# Fitting a nanobody to a BON domain

The target was a BON domain-containing protein from Enterobacteriaceae.

Target sequence: HADRHDSNEPVTDTWITTKVKADLLASSNVPGTEIKVETVNGVVSLSGTVASQAEKDKAVTTAKGIKGVTRVDAAALKVSAAAKR

Starting nanobody, numbered sequentially: QVQLVESGGGLVQAGGSLRLSCAASRSGLTFLLMGWYRQAPGKQRELVADIAREGGTDYADSVKGRFTIARDNAKNTAYLQMNSLKPEDTAVYYCNAVGKSNLNRMLWGQGTQVTVSS

In silico complex, binder last:
Amino acid sequence: HADRHDSNEPVTDTWITTKVKADLLASSNVPGTEIKVETVNGVVSLSGTVASQAEKDKAVTTAKGIKGVTRVDAAALKVSAAAKR
Amino acid sequence: QVQLVESGGGLVQAGGSLRLSCAASRSGLTFLLMGWYRQAPGKQRELVADIAREGGTDYADSVKGRFTIARDNAKNTAYLQMNSLKPEDTAVYYCNAVGKSNLNRMLWGQGTQVTVSS
Repeated sequence: HADRHDSNEPVTDTWITTKVKADLLASSNVPGTEIKVETVNGVVSLSGTVASQAEKDKAVTTAKGIKGVTRVDAAALKVSAAAKR
Repeated sequence: QVQLVESGGGLVQAGGSLRLSCAASRSGLTFLLMGWYRQAPGKQRELVADIAREGGTDYADSVKGRFTIARDNAKNTAYLQMNSLKPEDTAVYYCNAVGKSNLNRMLWGQGTQVTVSS
């Protein structure tokens, strides 16, 4: 299950998740409510659905810019033109 | 529902100070993050500062050393102390918060005008 948290620094990971989520929600170019964010040992996992590759790229760039992020895994973030359904 | 109530804005001369406050309209809420964004006319909204429930802070480079953010978790209130104000700090300042029960939604205040005259 992707929600399992085996982090050695859970407070730091929680802060990273919150900051990534906040920055995605503040962006007008990314559907922040459609993206699930999880962080384990500085690795941010993005999942969900966005409407375009441009939105996926922006979400990844936003997450990479957060202090403490070592890697972004967006394999579960799908691009679909019908994402708003 | 829950609203963020901002206060403390106004007109100040360059070099002066202001203290912004932001309080939730209801008690008993848990905010993982509280902070301020600002937007000047014709500009994009930008992060000014935020503070995590556990005390971690983040500041825009343009305000580091001049602005200090703090929070009172018991009162669900954040404070932004703005010192050494410059005309380029002129903007509408919007308080925001991310709640534990509303992780998919950022709450925004109504905005408070800060004007710094030269």

Every structure and binding effect described here was predicted by computation, not measured.

## CDR3 and the target helix

Our model estimated that the first swap, L103I, diminished binding. Leu103 in the binder's CDR3 had only grazed target Lys21 and Leu25, yet the isoleucine variant could not be placed reliably. Such light contacts did not explain the loss, and the starting design remained the parent, our best so far.

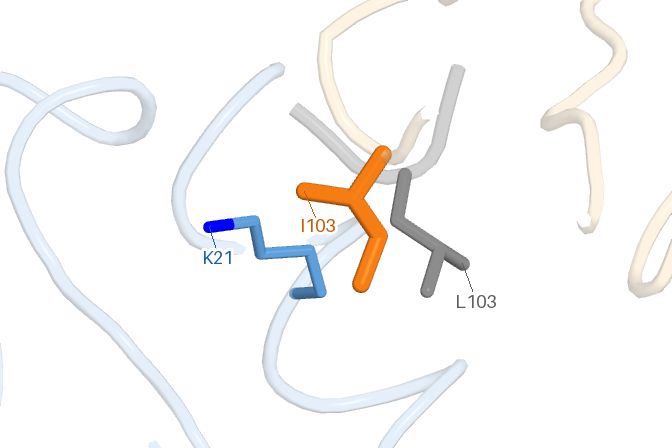
L103I is overlaid on the parent's pose near target Lys21, with the old side chain gray, the new one orange and the target blue. Dashes in these pictures mark polar contacts in a single prediction; only those that persist from model to model count as bonds in the text.

With V98I in place, the target was predicted to be engaged better than by the parent. Val98 in CDR3 had scarcely reached target Ala22, whereas isoleucine, one carbon larger, rested against it, probably filling a small hydrophobic gap. This became the parent.

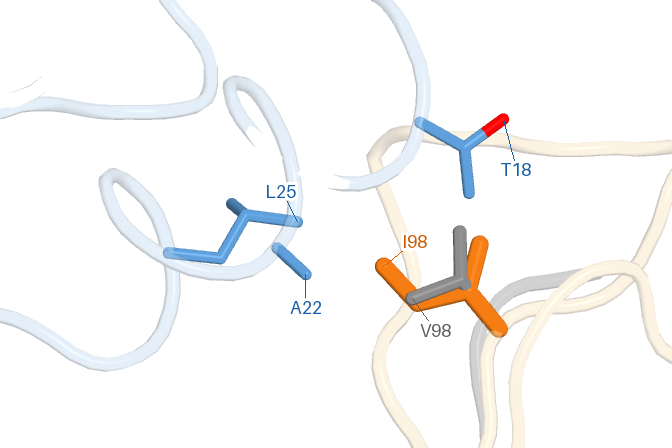
V98I is shown with target Thr18, Ala22 and Leu25.

## CDR2 around target Trp15 and Lys19

With E54G applied, predicted binding was reduced. Glu54 in CDR2 had brushed target Val11, and the glycine variant had no dependable pose. That faint contact offered little explanation, and the swap was dropped.

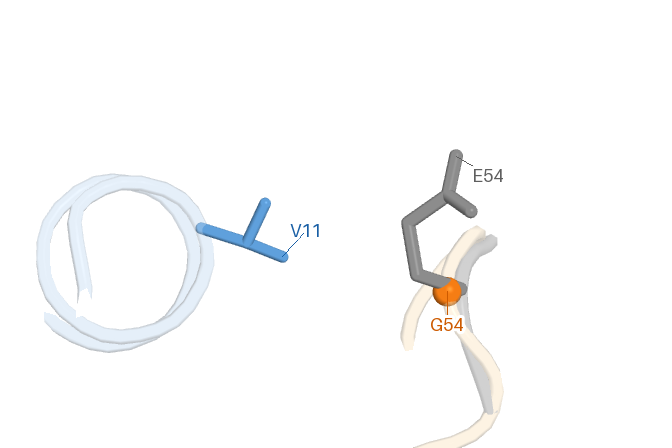
E54G is overlaid on the parent's pose near target Val11.

G56I was evaluated next, and the computed call was strongly favorable. The binder's Gly56, lacking a side chain, had hardly met target Trp15. Isoleucine lay against both Trp15 and Val11, presumably burying their greasy surfaces, and it was carried forward.

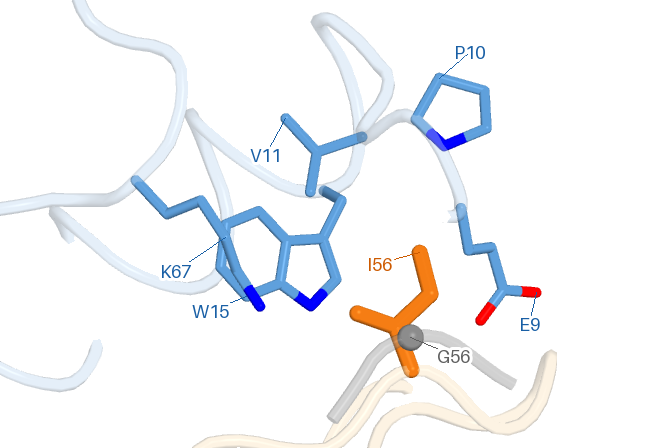
G56I is shown with target Val11 and Trp15.

For D58E, the prediction was essentially no change from the parent. The binder's Asp58 already formed a salt bridge with target Lys19. The longer glutamate kept it and also reached target Trp15, without evident benefit, so aspartate stayed.

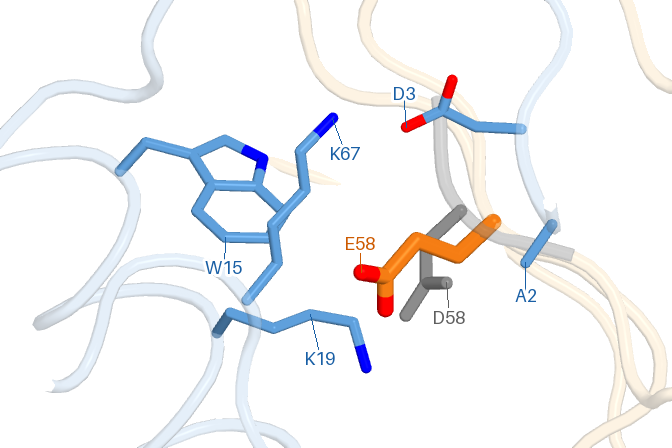
D58E is shown with target Trp15 and Lys19.

Our model estimated that E54G, retried on the parent carrying Ile56, greatly diminished binding. Glancing contacts with target Thr12 and Trp15 gave way to an equally faint one with Glu9. Glycine may have loosened the loop without a compensating bond in this setting, and the parent stood.

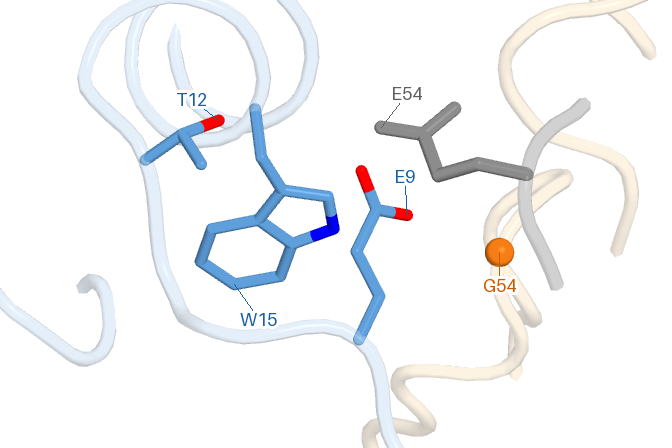
E54G is shown with target Glu9, Thr12 and Trp15.

## The loops along the helix face

With L32F in place, modelled engagement was worse than the parent's. Both leucine and phenylalanine at this CDR1 position leaned on target Thr18, so the contacts left the loss unexplained. Leucine stayed.

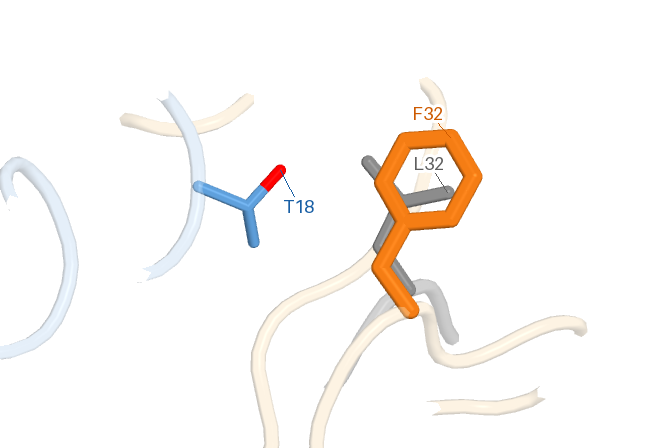
L32F is shown with target Thr18.

With I56Y applied, binding was expected to be roughly maintained. Tyrosine kept the contacts with target Val11 and Trp15, added Glu9 and Pro10, and hydrogen-bonded to the Pro10 backbone. Isoleucine perhaps already covered the surface that mattered, and it remained in the parent.

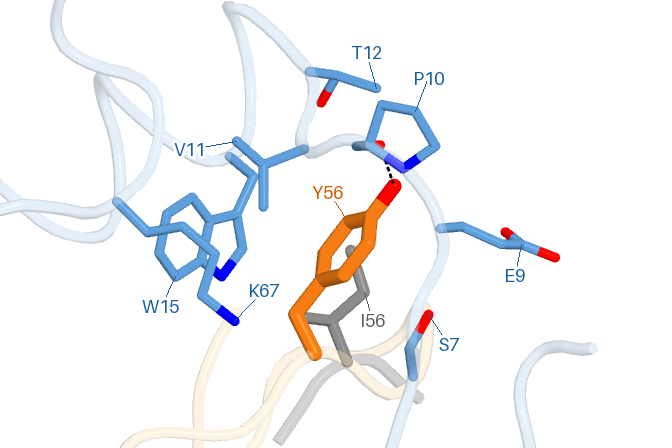
I56Y is shown with target Glu9, Pro10, Val11 and Trp15.

L32G, D50E, I56T and M106L were evaluated together, and the computed call was strongly unfavorable. In the binder, Gly32 nearly let go of target Thr18, Thr56 held Trp15 but lost Val11, Glu50 kept the salt bridge to Lys19, and Leu106 traded Ala22 for Ala26. The pose shifted, and framework Tyr37 and Arg45 lost their hold on target Ala26. No single swap could be blamed, and the set was discarded.

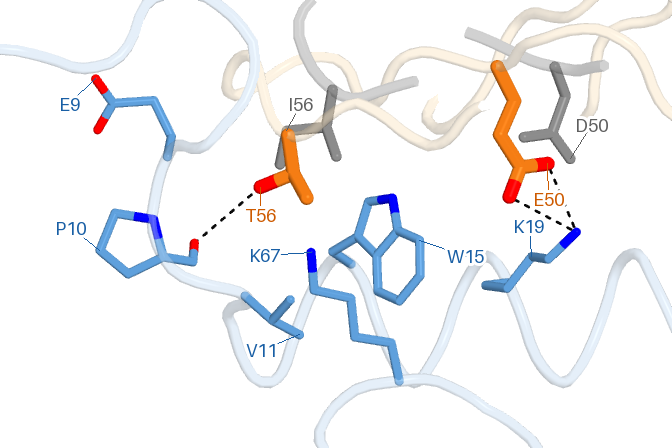
I56T and D50E are shown with target Val11, Trp15 and Lys19.

For N104K, the prediction was a regression from the parent. Asn104 in CDR3 had hydrogen-bonded to target Lys21 and rested on Thr33. Lysine merely skimmed those residues and Leu25. The lost bond, and possibly a positive charge near Lys21, could account for the result, and asparagine stayed.

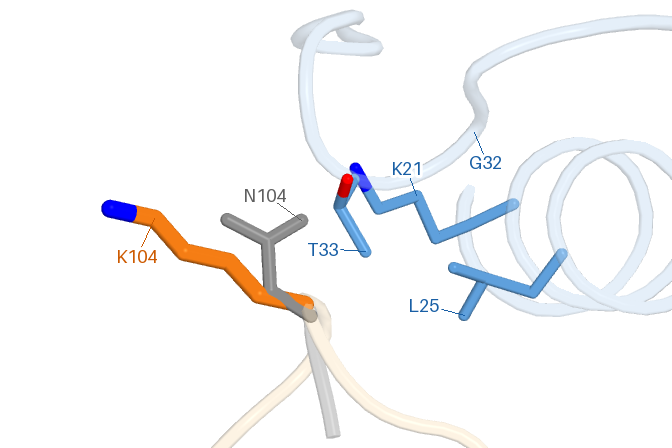
N104K is shown with target Lys21, Leu25 and Thr33.

Our model estimated that L33D sharply diminished binding. Leu33 in CDR1 had sat against target Thr18, and with aspartate no convincing pose emerged. Burying a charge in place of a hydrophobic side chain was probably costly, even with target Lys19 nearby. The swap was dropped.

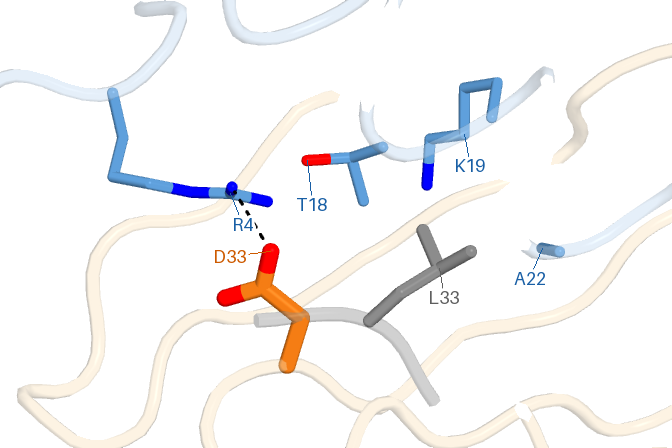
L33D is shown with target Thr18, Lys19 and Ala22.

With L33F, E54G, D58E and M106L in place, the target was predicted to be engaged better than by the parent. The binder's Phe33 spanned target Trp15, Thr18 and Lys19, where leucine had held only Thr18. Its Gly54 and Gly55 made backbone hydrogen bonds to target Glu9, and its Leu32 and Ala52 closed on Trp15. Binder Glu58 kept the bridge to target Lys19, though near the like-charged Asp23, while Leu106 in CDR3 kept target Leu25 and exchanged Ala22 for Ala26.

Some contacts went, including that of binder Ile56 with target Val11, but all four swaps entered the new parent. E54G had twice hurt alone, so its effect may have depended on its neighbors, although this trial could not divide the credit.

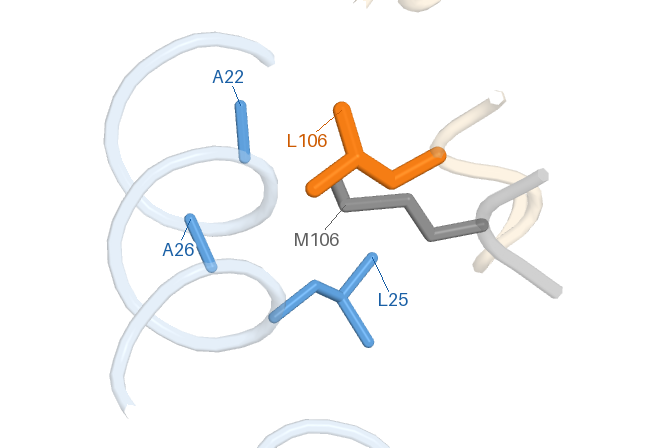
M106L is shown with target Ala22, Leu25 and Ala26.

## CDR2 beside target Glu9

With R53Y applied, predicted binding was greatly reduced. The binder's Arg53 had only brushed target Glu9, and tyrosine found no lasting contact. Binder Gly54 and Gly55 lost their bonds to Glu9, and Leu32 left target Trp15. Arginine, which was retained, may have supported the loop's shape or attracted the acidic Glu9.

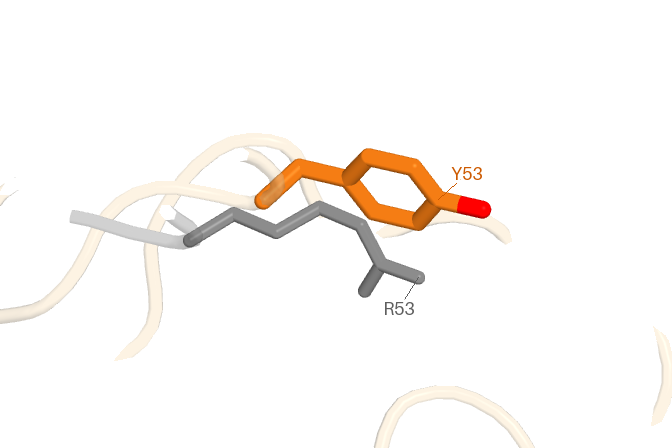
R53Y is shown with no target residue close enough to draw.

I56S was evaluated, and the computed call was unfavorable. The parent's Ile56 lay against target Glu9, Trp15 and Lys67, with a backbone hydrogen bond to Glu9. Serine offered just a hydrogen bond to Lys67, and binder Gly55 also lost Glu9. A small polar group apparently could not replace the hydrophobic bulk, so isoleucine stayed.

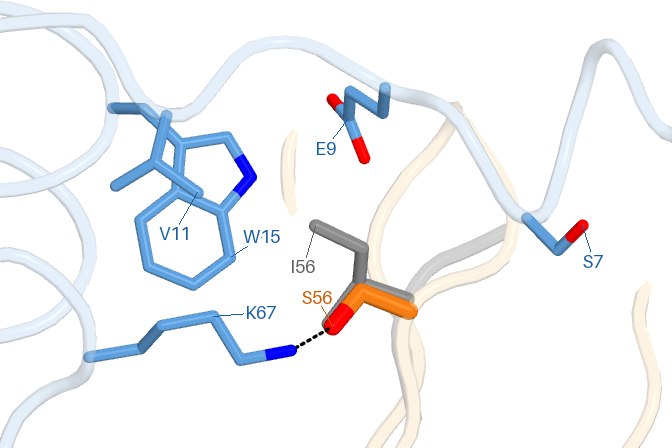
I56S is shown with target Glu9, Trp15 and Lys67.

## CDR1 and CDR3 around target Thr18

For T30I, F33L, E58D and R105E together, the prediction was a step back from the parent. Before and after, binder position 30 made no stable contact, 105 grazed target Leu25, and 58 bridged to target Lys19. Leu33 kept only Lys19 of the ring's partners, and the binder's glycines lost their bonds to target Glu9. Gains elsewhere, including a hydrogen bond from framework Tyr37 to target Asp23, apparently did not compensate, and the set was dropped.

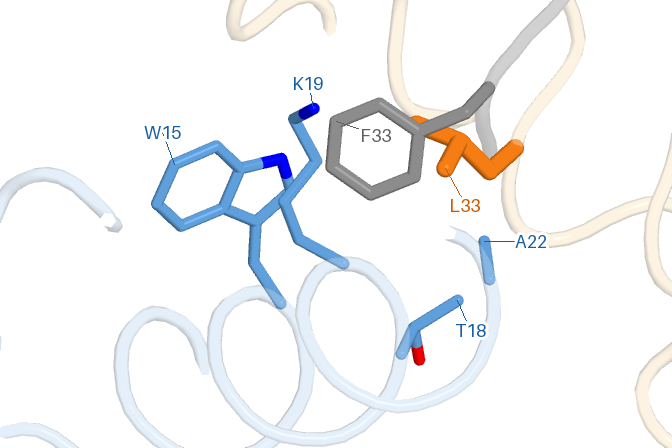
F33L is shown with target Trp15, Thr18 and Lys19.

Our model estimated that L32S, F33E, G54H and E58Q together severely diminished binding. The parent's residues had engaged target Glu9, Trp15, Thr18 and Lys19, while the variant could not be placed reliably. Losing hydrophobic side chains and a salt-bridging charge at once was a plausible cause, though no swap was isolated. None was kept.

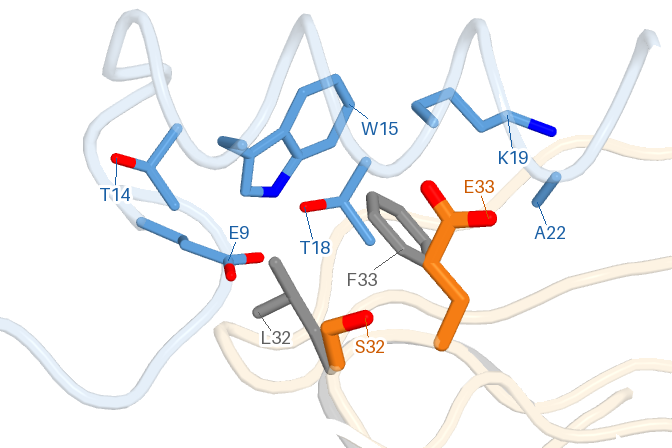
F33E and L32S are overlaid on the parent's pose near target Trp15, Thr18 and Lys19.

With F33G in place, modelled engagement was far worse than the parent's. Removing the ring that covered target Trp15, Thr18 and Lys19 left no trustworthy pose. Since glycine added no charge, lost bulk or added flexibility seemed enough to do the damage. The parent stood.

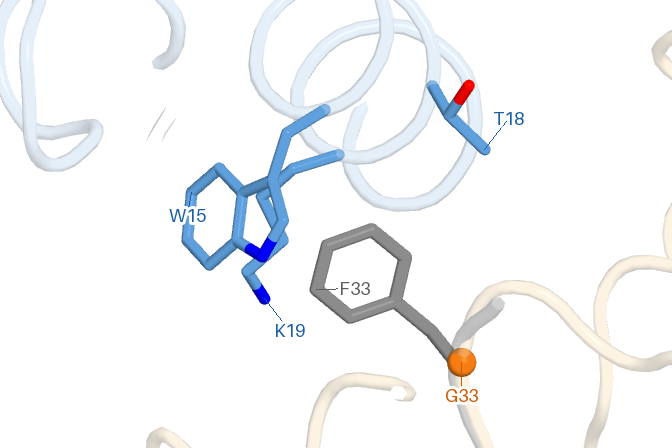
F33G is overlaid on the parent's pose near target Trp15, Thr18 and Lys19.

With I98L applied, binding was expected to fall steeply. The binder's Ile98 had fitted against target Thr18 and Ala22, but leucine held only Ala22. The pose moved, taking binder Leu32 and Ala52 off target Trp15 and breaking the bond from Gly54 to target Glu9. These side chains are isomers, so the position of the branch probably mattered. Isoleucine stayed.

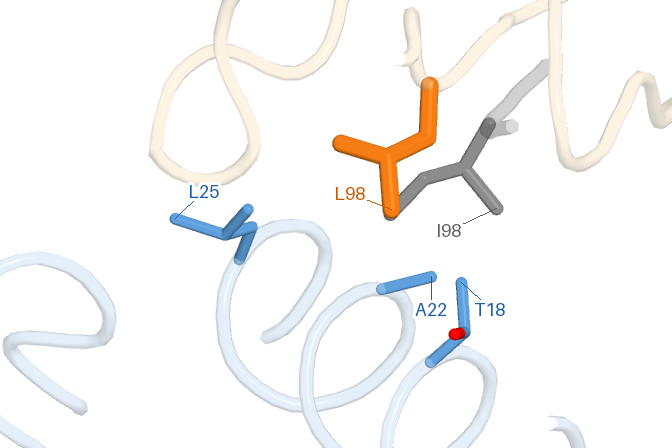
I98L is shown with target Thr18, Ala22 and Leu25.

F33L was evaluated alone, and the computed call was unfavorable. Leucine kept target Lys19 but lost Trp15 and Thr18. Binder Leu32 also left Trp15, and Gly54 and Gly55 released target Glu9. This isolated a contribution from Phe33, which was retained, and suggested that its ring helped seat CDR2 as well.

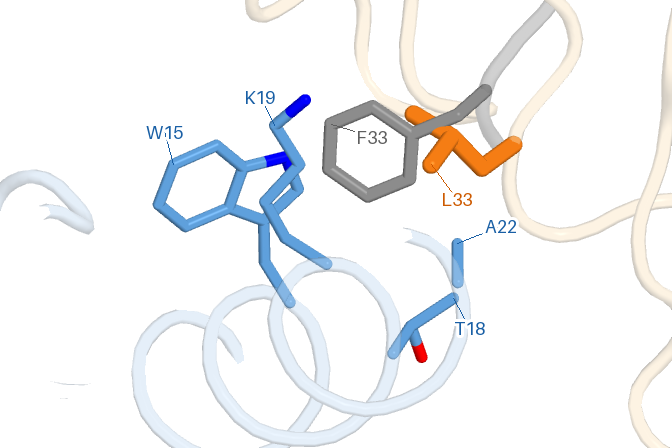
F33L is shown with target Trp15, Thr18, Lys19 and Ala22.

## The whole interface

The best design carried L33F, E54G, G56I, D58E, V98I and M106L, and was predicted to bind far better than the start.

Final sequence: QVQLVESGGGLVQAGGSLRLSCAASRSGLTFLFMGWYRQAPGKQRELVADIARGGITEYADSVKGRFTIARDNAKNTAYLQMNSLKPEDTAVYYCNAIGKSNLNRLLWGQGTQVTVSS

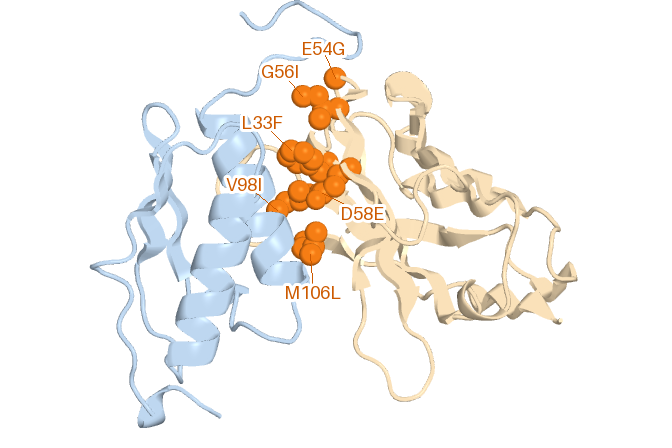
The final complex is shown with the target pale blue, the binder pale orange and the side chains that differ from the start as orange spheres.

So what did this target want from a binder? The predictions favored close hydrophobic cover of its helix from Trp15 to Ala22: phenylalanine at binder position 33, leucine at 32, isoleucine at 98, and a bulky residue at 56, where tyrosine matched isoleucine in an earlier parent. Farther along, binder Leu106 met target Leu25 and Ala26, and framework Tyr37 and Trp108 joined it on Ala26.

Around that core, the favored design paired acidic residues at binder positions 50 and 58 with target Lys19, kept Arg53 and Asn104, and offered the CDR2 backbone to target Glu9. Glycine at 54 was favored only as part of a combination. The predictions argued against small or acidic residues at 33, serine at 56, lysine at 104 and altered branching at 98 or 103, and against assuming that a lightly touching residue was free to change.